# Reading a nanobody's interface with a bacterial carrier domain

The nanobody covered a mostly helical surface on a carrier domain-containing protein from Gammaproteobacteria: the start of the chain, the first helix and neighbouring residues from later in the sequence. All structures and binding effects here were computed, and none was measured.

Target sequence: MPESLIRTGIENKLLEQINVTASQATRGKEPCLQSYDKDIRIADLGLDSLKLVELVFELEAEFGIDVDESMLIQVSTLGDLVELIFTAIHAEVAT

Starting nanobody: QVQLQESGGGLVQAGGSLRLSCAASGNISGFSTMGWYRQAPGKEREFVASISSSGSTDYADSVKGRFTISRDNAKNTVYLQMNSLKPEDTAVYYCAVVIFYPGPRLRIDDYWGQGTQVTVSS

A model of the two together, with the target as the first chain:
Amino acid sequence: MPESLIRTGIENKLLEQINVTASQATRGKEPCLQSYDKDIRIADLGLDSLKLVELVFELEAEFGIDVDESMLIQVSTLGDLVELIFTAIHAEVAT
Amino acid sequence: QVQLQESGGGLVQAGGSLRLSCAASGNISGFSTMGWYRQAPGKEREFVASISSSGSTDYADSVKGRFTISRDNAKNTVYLQMNSLKPEDTAVYYCAVVIFYPGPRLRIDDYWGQGTQVTVSS
Repeated sequence: MPESLIRTGIENKLLEQINVTASQATRGKEPCLQSYDKDIRIADLGLDSLKLVELVFELEAEFGIDVDESMLIQVSTLGDLVELIFTAIHAEVAT
Repeated sequence: QVQLQESGGGLVQAGGSLRLSCAASGNISGFSTMGWYRQAPGKEREFVASISSSGSTDYADSVKGRFTISRDNAKNTVYLQMNSLKPEDTAVYYCAVVIFYPGPRLRIDDYWGQGTQVTVSS
């Protein structure tokens, strides 16, 4: 299983969904994410709490996963979120 | 089903360059990631570089600044430009593709080429 290619796909989709969600929230005033960087902090994305929930919901639907709120407490960067999604994808396979 | 065919390997002196190509037959458009792995004799296969369908890239630390991955979605082809080659880059290079089928029942398929030999002489 080419795990690095899977992570790259997750990163790509994450970037797309952030940009969609951000454009809905802050028309013409939000940070522009032109590329993925694992060290970008989620708190710096300019999304309120409702938009963050919406982002997570869209990612759950895209990847067919169920993200526990307790897992999100430990997520601070985009890299953390990619690893959470990657782990959740593989947990679904383990059943 | 997808088949991958690598080309462009060969023998090159240290400091030289090679360009690998990998053409995919079948439908890989949409949500897919293409990339390269390599395996030297007696070692585990290791990640080299990846590129998403939208052009997002990632590289192993050992090749950053020397290798460049690119993708032509119209031709279903991925390329690896390898510059400043070192003897440590000697390996069989494998093309790989991952296809995501999104939805409530995520499916991820992976496909591999047969490999192309790259040999860097000192």

Numbering is sequential along each chain, with no antibody scheme. Substituted residues always belong to the binder, and the partners they touch belong to the target.

## CDR1 and CDR3 around target Phe63

The first variant was Phe31→Asp + Leu106→Val + Ile108→Glu. Phe31 had rested against target Gly9, Lys13 and Phe63, Leu106 against Phe63 and Ile89, and Ile108 against Ile6. The predicted hold on the target stayed about as it was, so the starting design remained. Asp31 formed a salt bridge with Lys13, Val106 a backbone hydrogen bond with Phe63, and Glu108 a hydrogen bond with His90. Lost contacts, including binder Phe100 against target Phe63, may have offset these.

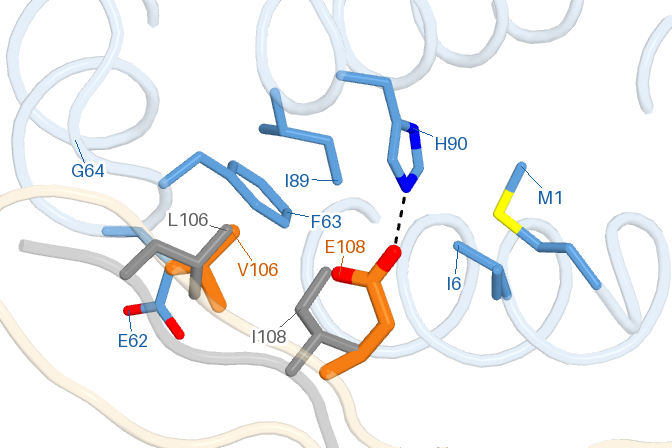
Leu106→Val + Ile108→Glu near target Ile6, Phe63, Ile89 and His90, with old side chains gray, new ones orange and target residues blue. Throughout, dashed lines are the polar contacts of just the one model drawn; some don't hold up in repeat predictions, and the text doesn't count them.

Next came Ala96→Arg + Phe100→His. Ala96 had only grazed target Leu5, while Phe100 lay against Ile6, Gly9 and Phe63. Predicted binding fell sharply, and no reliable pose emerged. A bulky charge and a more polar ring probably suited this greasy patch poorly, though either could have been responsible.

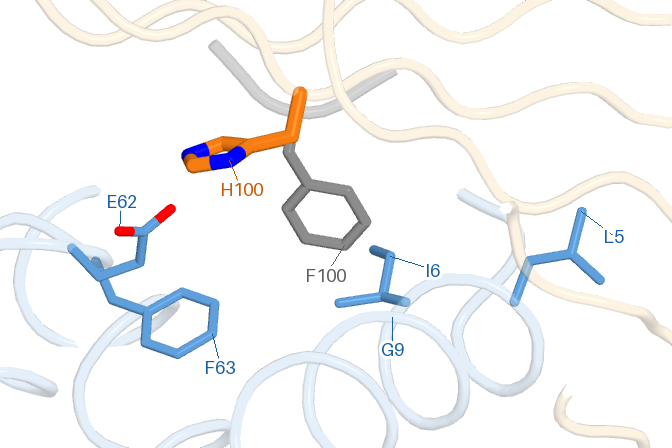
Phe100→His laid onto the earlier design's pose, near target Ile6, Gly9 and Phe63.

## The face of the first helix

In Thr33→Val + Asp58→Asn, the threonine had touched target Leu5 and Thr8 and hydrogen-bonded to the backbone of Leu5 and Gly9. The aspartate had sat near the like charge of Glu11. The modelled interaction became stronger, making this the best design so far. Val33 kept the packing without the hydrogen bonds, and Asn58 bonded to Thr8 and Glu11. Replacing repulsion with a neutral hydrogen-bond donor plausibly helped, although neither substitution was tried alone.

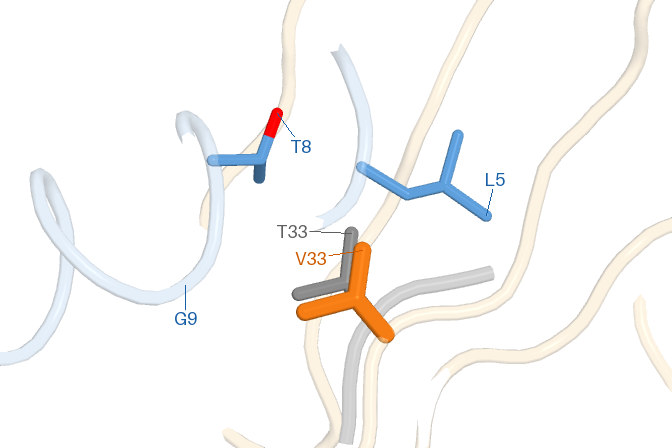
Thr33→Val beside target Leu5, Thr8 and Gly9.

Phe31→Tyr + Ile108→Val altered a ring now lying against target Gly9, Asn12 and Lys13, and a side chain touching Ile6. The predicted verdict was an impaired binder, and it was dropped. Tyr31 gained a hydrogen bond to Asn12 while binder Ser52 lost its own, so the hydroxyl may merely have displaced an existing partner. The smaller Val108 still reached Ile6.

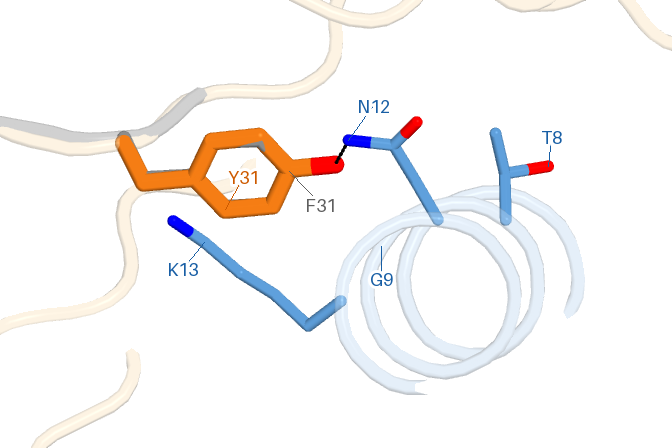
Phe31→Tyr beside target Gly9, Asn12 and Lys13.

Phe31→Leu + Leu106→Val changed the same ring and the leucine against target Phe63 and Ile89. This binder was predicted to grip about the same and was not kept. Leu31 retained Gly9 and Lys13, and Val106 retained Ile89, suggesting some tolerance for smaller nonpolar side chains.

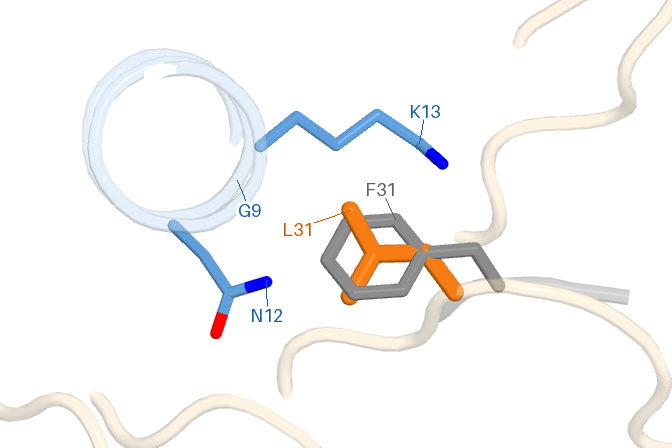
Phe31→Leu beside target Gly9, Asn12 and Lys13.

## CDR3 and the ends of the target chain

Leu106→Val + Ile108→Leu again changed the residues against target Phe63 and Ile89, and against Ile6, respectively. According to the model, binding increased, and this became the best design so far. Val106 made backbone hydrogen bonds with Phe63 and Gly64 and nestled against Ile65, Ile89 and Glu92. Leu108 added Met1, and binder Arg105 formed a salt bridge with target Glu92. Val106 had appeared earlier without a net gain, so its pairing with Leu108 may have helped seat the loop.

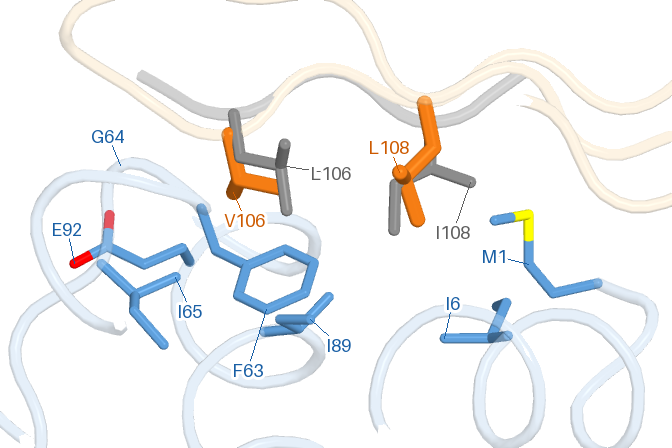
Leu106→Val + Ile108→Leu among target Met1, Ile6, Phe63, Gly64, Ile65, Ile89 and Glu92.

## The rims at target Asn12 and Gly64

Phe31→Met + Ser56→Arg + Pro104→Val replaced the ring on the first helix, a serine bonded to target Asn12 and a proline skimming Gly64. The predicted hold was much looser, and the variant was discarded. Arg56 formed a salt bridge with Glu11, but binder Val106 lost Gly64 and Ile65, and binder Phe100 lost Phe63. The new charge pair apparently could not make up for the disturbance to CDR3.

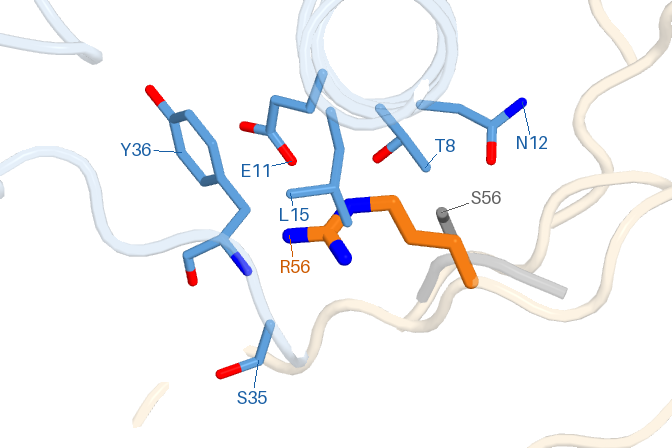
Ser56→Arg near target Glu11, Asn12 and Tyr36.

Phe31→Tyr + Ser52→Val + Arg105→Trp changed that ring again, along with another serine bonded to target Asn12 and the arginine paired with Glu92. Computed binding showed a large decrease, so none was kept. Tyr31 bonded to Asn12 and the Gly9 backbone, but Val52 could only pack against Asn12, and Trp105 just brushed Gly64. Losing the serine's hydrogen bond and the salt bridge probably contributed.

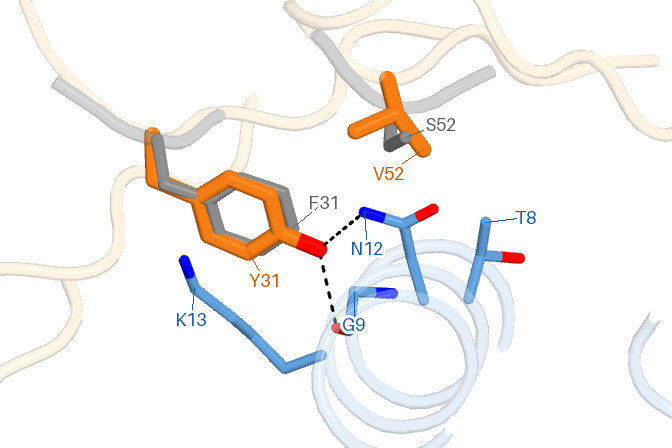
Phe31→Tyr + Ser52→Val near target Gly9, Asn12 and Lys13.

In Ser54→Gly + Pro102→Asn + Pro104→Gly, the serine had bonded to target Glu16, Pro102 had no lasting partner, and Pro104 skimmed Gly64. The interaction was predicted to be stronger, and this became the best design so far. Gly54 bonded through its backbone to Asn12. Asn102 bonded to the backbone of Ala61 and Glu62 and touched Phe63, while binder Leu108 now also reached Ile89 and Val93. Gly104 made little contact, but removing the prolines may have let CDR3 settle, with the amide meeting exposed carbonyls at a helix end.

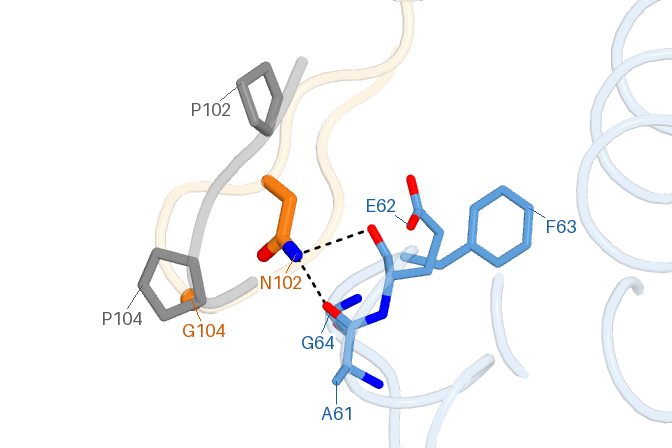
Pro102→Asn + Pro104→Gly beside target Ala61, Glu62, Phe63 and Gly64.

## The helix end at target Ala61 and Glu62

Asn102→Tyr + Arg105→Tyr replaced the amide bonded to that backbone and the arginine paired with target Glu92. The model's verdict was a badly impaired binder, which was set aside. Both tyrosines made only glancing contact, and binder Val106 lost Gly64 and Ile65. The rings seemingly replaced neither the amide's geometry nor the positive charge.

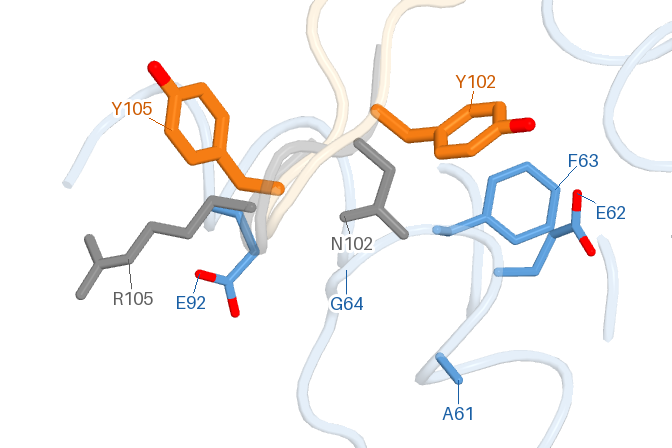
Asn102→Tyr + Arg105→Tyr near target Ala61, Glu62, Phe63 and Glu92.

Phe100→Tyr + Asn102→Gln + Arg105→Asn changed those same positions plus the ring against target Ile6, Gly9 and Phe63. The predicted grip was far worse, and nothing was carried forward. Tyr100 bonded to the Ile6 backbone but left Phe63, Gln102 lost the backbone bonds, and Asn105 missed Glu92. Similar chemistry was perhaps not enough where length and charge mattered.

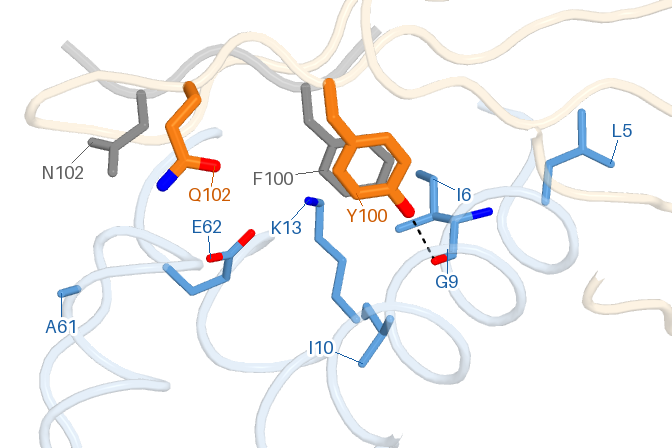
Phe100→Tyr + Asn102→Gln near target Ile6, Gly9, Ala61 and Glu62.

Val33→Gly + Ser56→Lys + Asn102→Tyr affected contacts with target Leu5 and Thr8, with Asn12, and with the helix end, respectively. Modelled binding dropped steeply, with no dependable pose, and the variant was rejected. Glycine may have left a gap over Leu5 while tyrosine gave up the amide's bonds, but the effects could not be separated.

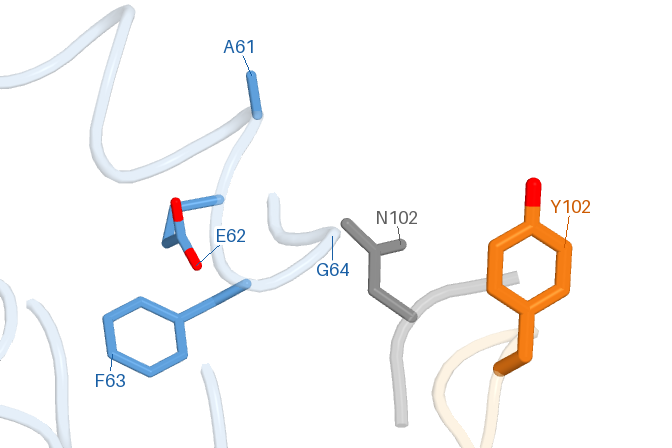
Asn102→Tyr laid onto the earlier design's pose, near target Ala61, Glu62 and Phe63.

## The flanks of the site

Phe31→His + Leu108→Arg changed the ring against target Gly9, Asn12 and Lys13 and the leucine among Met1, Ile6, Ile89 and Val93. The computed hold became much looser, and both were dropped. His31 lost Asn12, Arg108 kept only Ile6, and binder Asn102 lost its backbone bonds. A charged side chain probably fitted this nonpolar cluster badly.

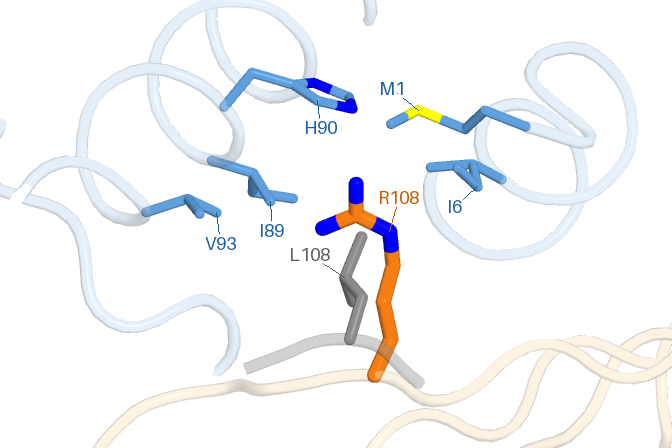
Leu108→Arg near target Met1, Ile6, Ile89 and Val93.

Phe31→Ile + Ser56→Pro replaced the same ring and the serine resting on target Asn12. The predicted change was a large decrease in binding, so the best design so far stood. Ile31 touched only Lys13, Pro56 met Glu11 and Asn12, and binder Asn102 lost its partners. Branching at 31 or proline's rigidity may have shifted the binder, though the contacts did not show how.

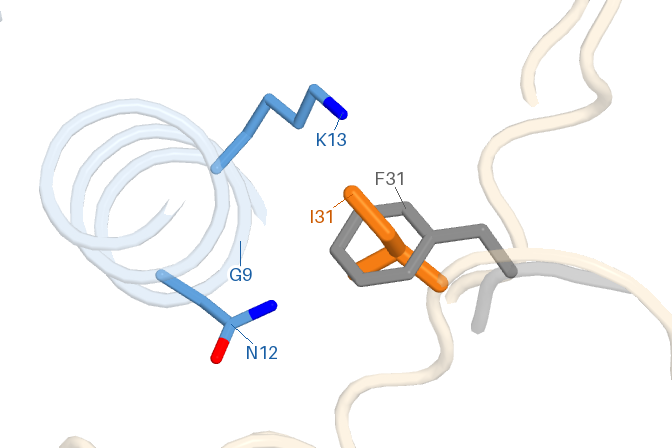
Phe31→Ile beside target Gly9, Asn12 and Lys13.

In Gly54→Asp + Val106→Leu, the glycine had bonded to target Asn12, and the valine had bonded to Gly64 and touched Ile65, Ile89 and Glu92. The modelled interaction was far weaker, and the variant was not kept. Asp54 bonded to Asn12 but sat near the like charge of Glu16. Leu106 returned to Phe63 and Ile89 without the backbone bond. Repulsion and poorer loop seating were both plausible causes.

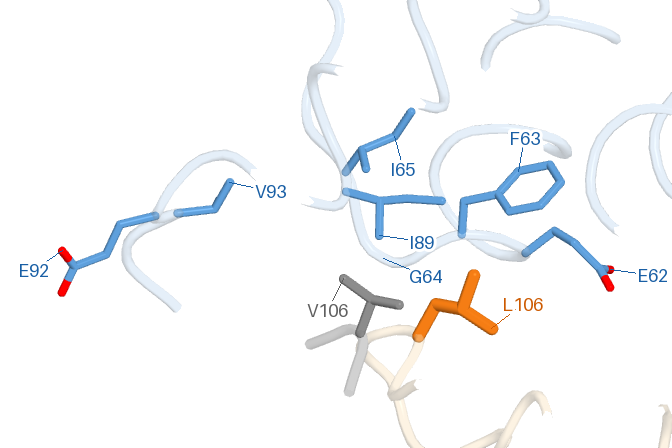
Val106→Leu near target Phe63, Gly64, Ile65, Ile89 and Glu92.

Gly54→Asp + Asn102→Pro changed that glycine and the amide at the helix end. The prediction was a severely impaired binder, which was discarded. Asp54 again bonded to Asn12, but Pro102 found no stable partner, and binder Arg105 and Val106 lost their bonds to target Glu92 and Gly64. Proline cannot donate hydrogen bonds, which may have unseated the loop, although Asp54 could also have contributed.

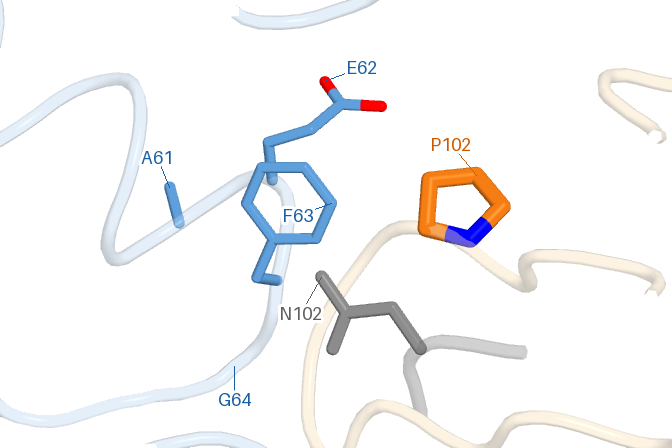
Asn102→Pro beside target Ala61, Glu62 and Phe63.

## CDR2 over target Leu5 and Thr8

Ser50→Arg + Leu108→Val replaced a serine that touched target Leu5 and bonded to Thr8, and the leucine in the nonpolar cluster. This binder was predicted to grip far worse, lacked a trustworthy pose and was dropped. Arginine probably crowded the helix, and valine may have underfilled the cluster.

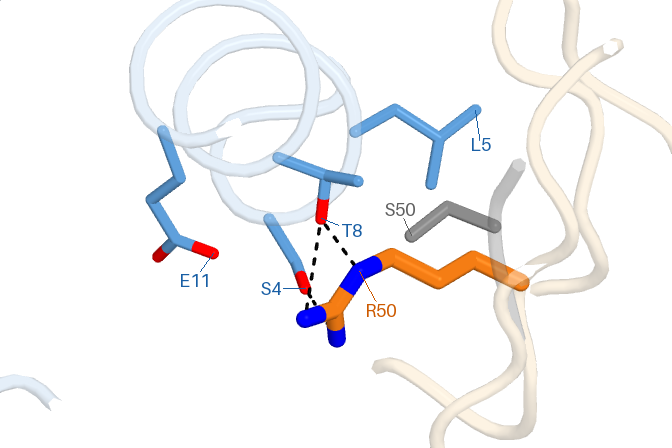
Ser50→Arg near target Ser4, Leu5, Thr8 and Glu11.

Ser50→Arg + Ser56→Val changed that serine and the one against target Asn12. According to the model, binding decreased greatly, again without a convincing pose, and the variant was rejected. The shared Arg50 suggested too little room at that position, although it was never tried alone.

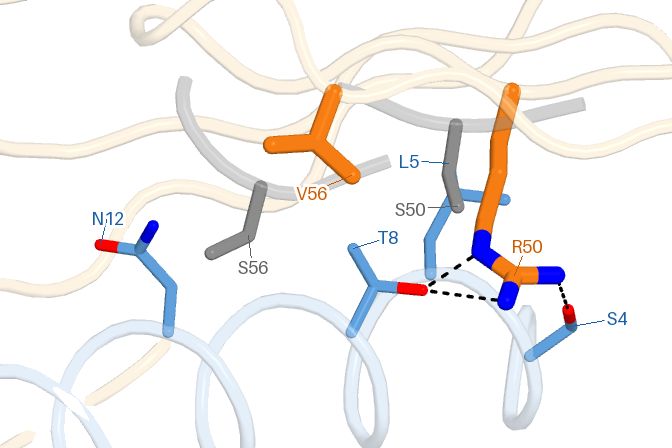
Ser50→Arg + Ser56→Val near target Leu5, Thr8 and Asn12.

## What this target wants from a binder

The best design overall carried Thr33→Val + Ser54→Gly + Asp58→Asn + Pro102→Asn + Pro104→Gly + Leu106→Val + Ile108→Leu. It was predicted to bind far better than the start, with a confidently modelled interface.

Final nanobody: QVQLQESGGGLVQAGGSLRLSCAASGNISGFSVMGWYRQAPGKEREFVASISSGGSTNYADSVKGRFTISRDNAKNTVYLQMNSLKPEDTAVYYCAVVIFYNGGRVRLDDYWGQGTQVTVSS

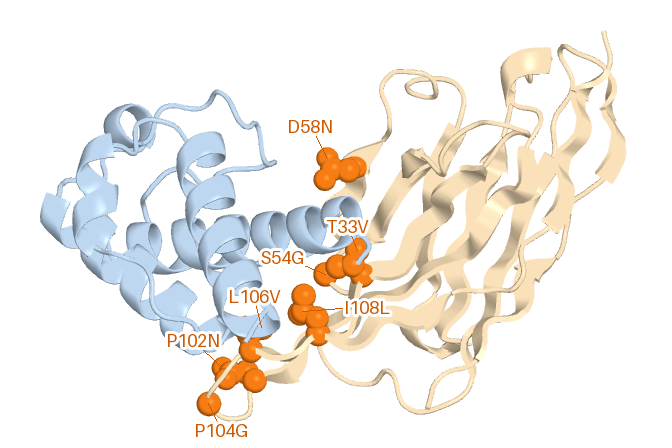
The final complex, with the target pale blue, the binder pale orange and side chains that differ from the start as orange spheres.

Because substitutions came in groups, individual preferences remain inferences. The predictions favored nonpolar cover over target Pro2, Leu5, Ile6 and Phe63, supplied by binder Val33, Val98 and Phe100 with framework Tyr37, Phe47 and Trp112. Along the first helix they favored small, neutral CDR2 residues: Ser50, Ser52, Gly54, Ser56 and Asn58 facing target Thr8, Glu11 and Asn12. Binder position 31 tolerated some change, but no variant replacing its phenylalanine came out ahead.

In CDR3 they favored Asn102 against the target's Ala61 and Glu62 backbone, a flexible Gly104, Arg105 opposite Glu92, a compact Val106 beside Gly64, and Leu108 reaching Met1, Ile6, Ile89 and Val93. They argued against acids near target Glu11 or Glu16, bulk at binder positions 50 and 102, more polar rings at 100, arginine at 108, and new polar contacts that came at the cost of CDR3's fit.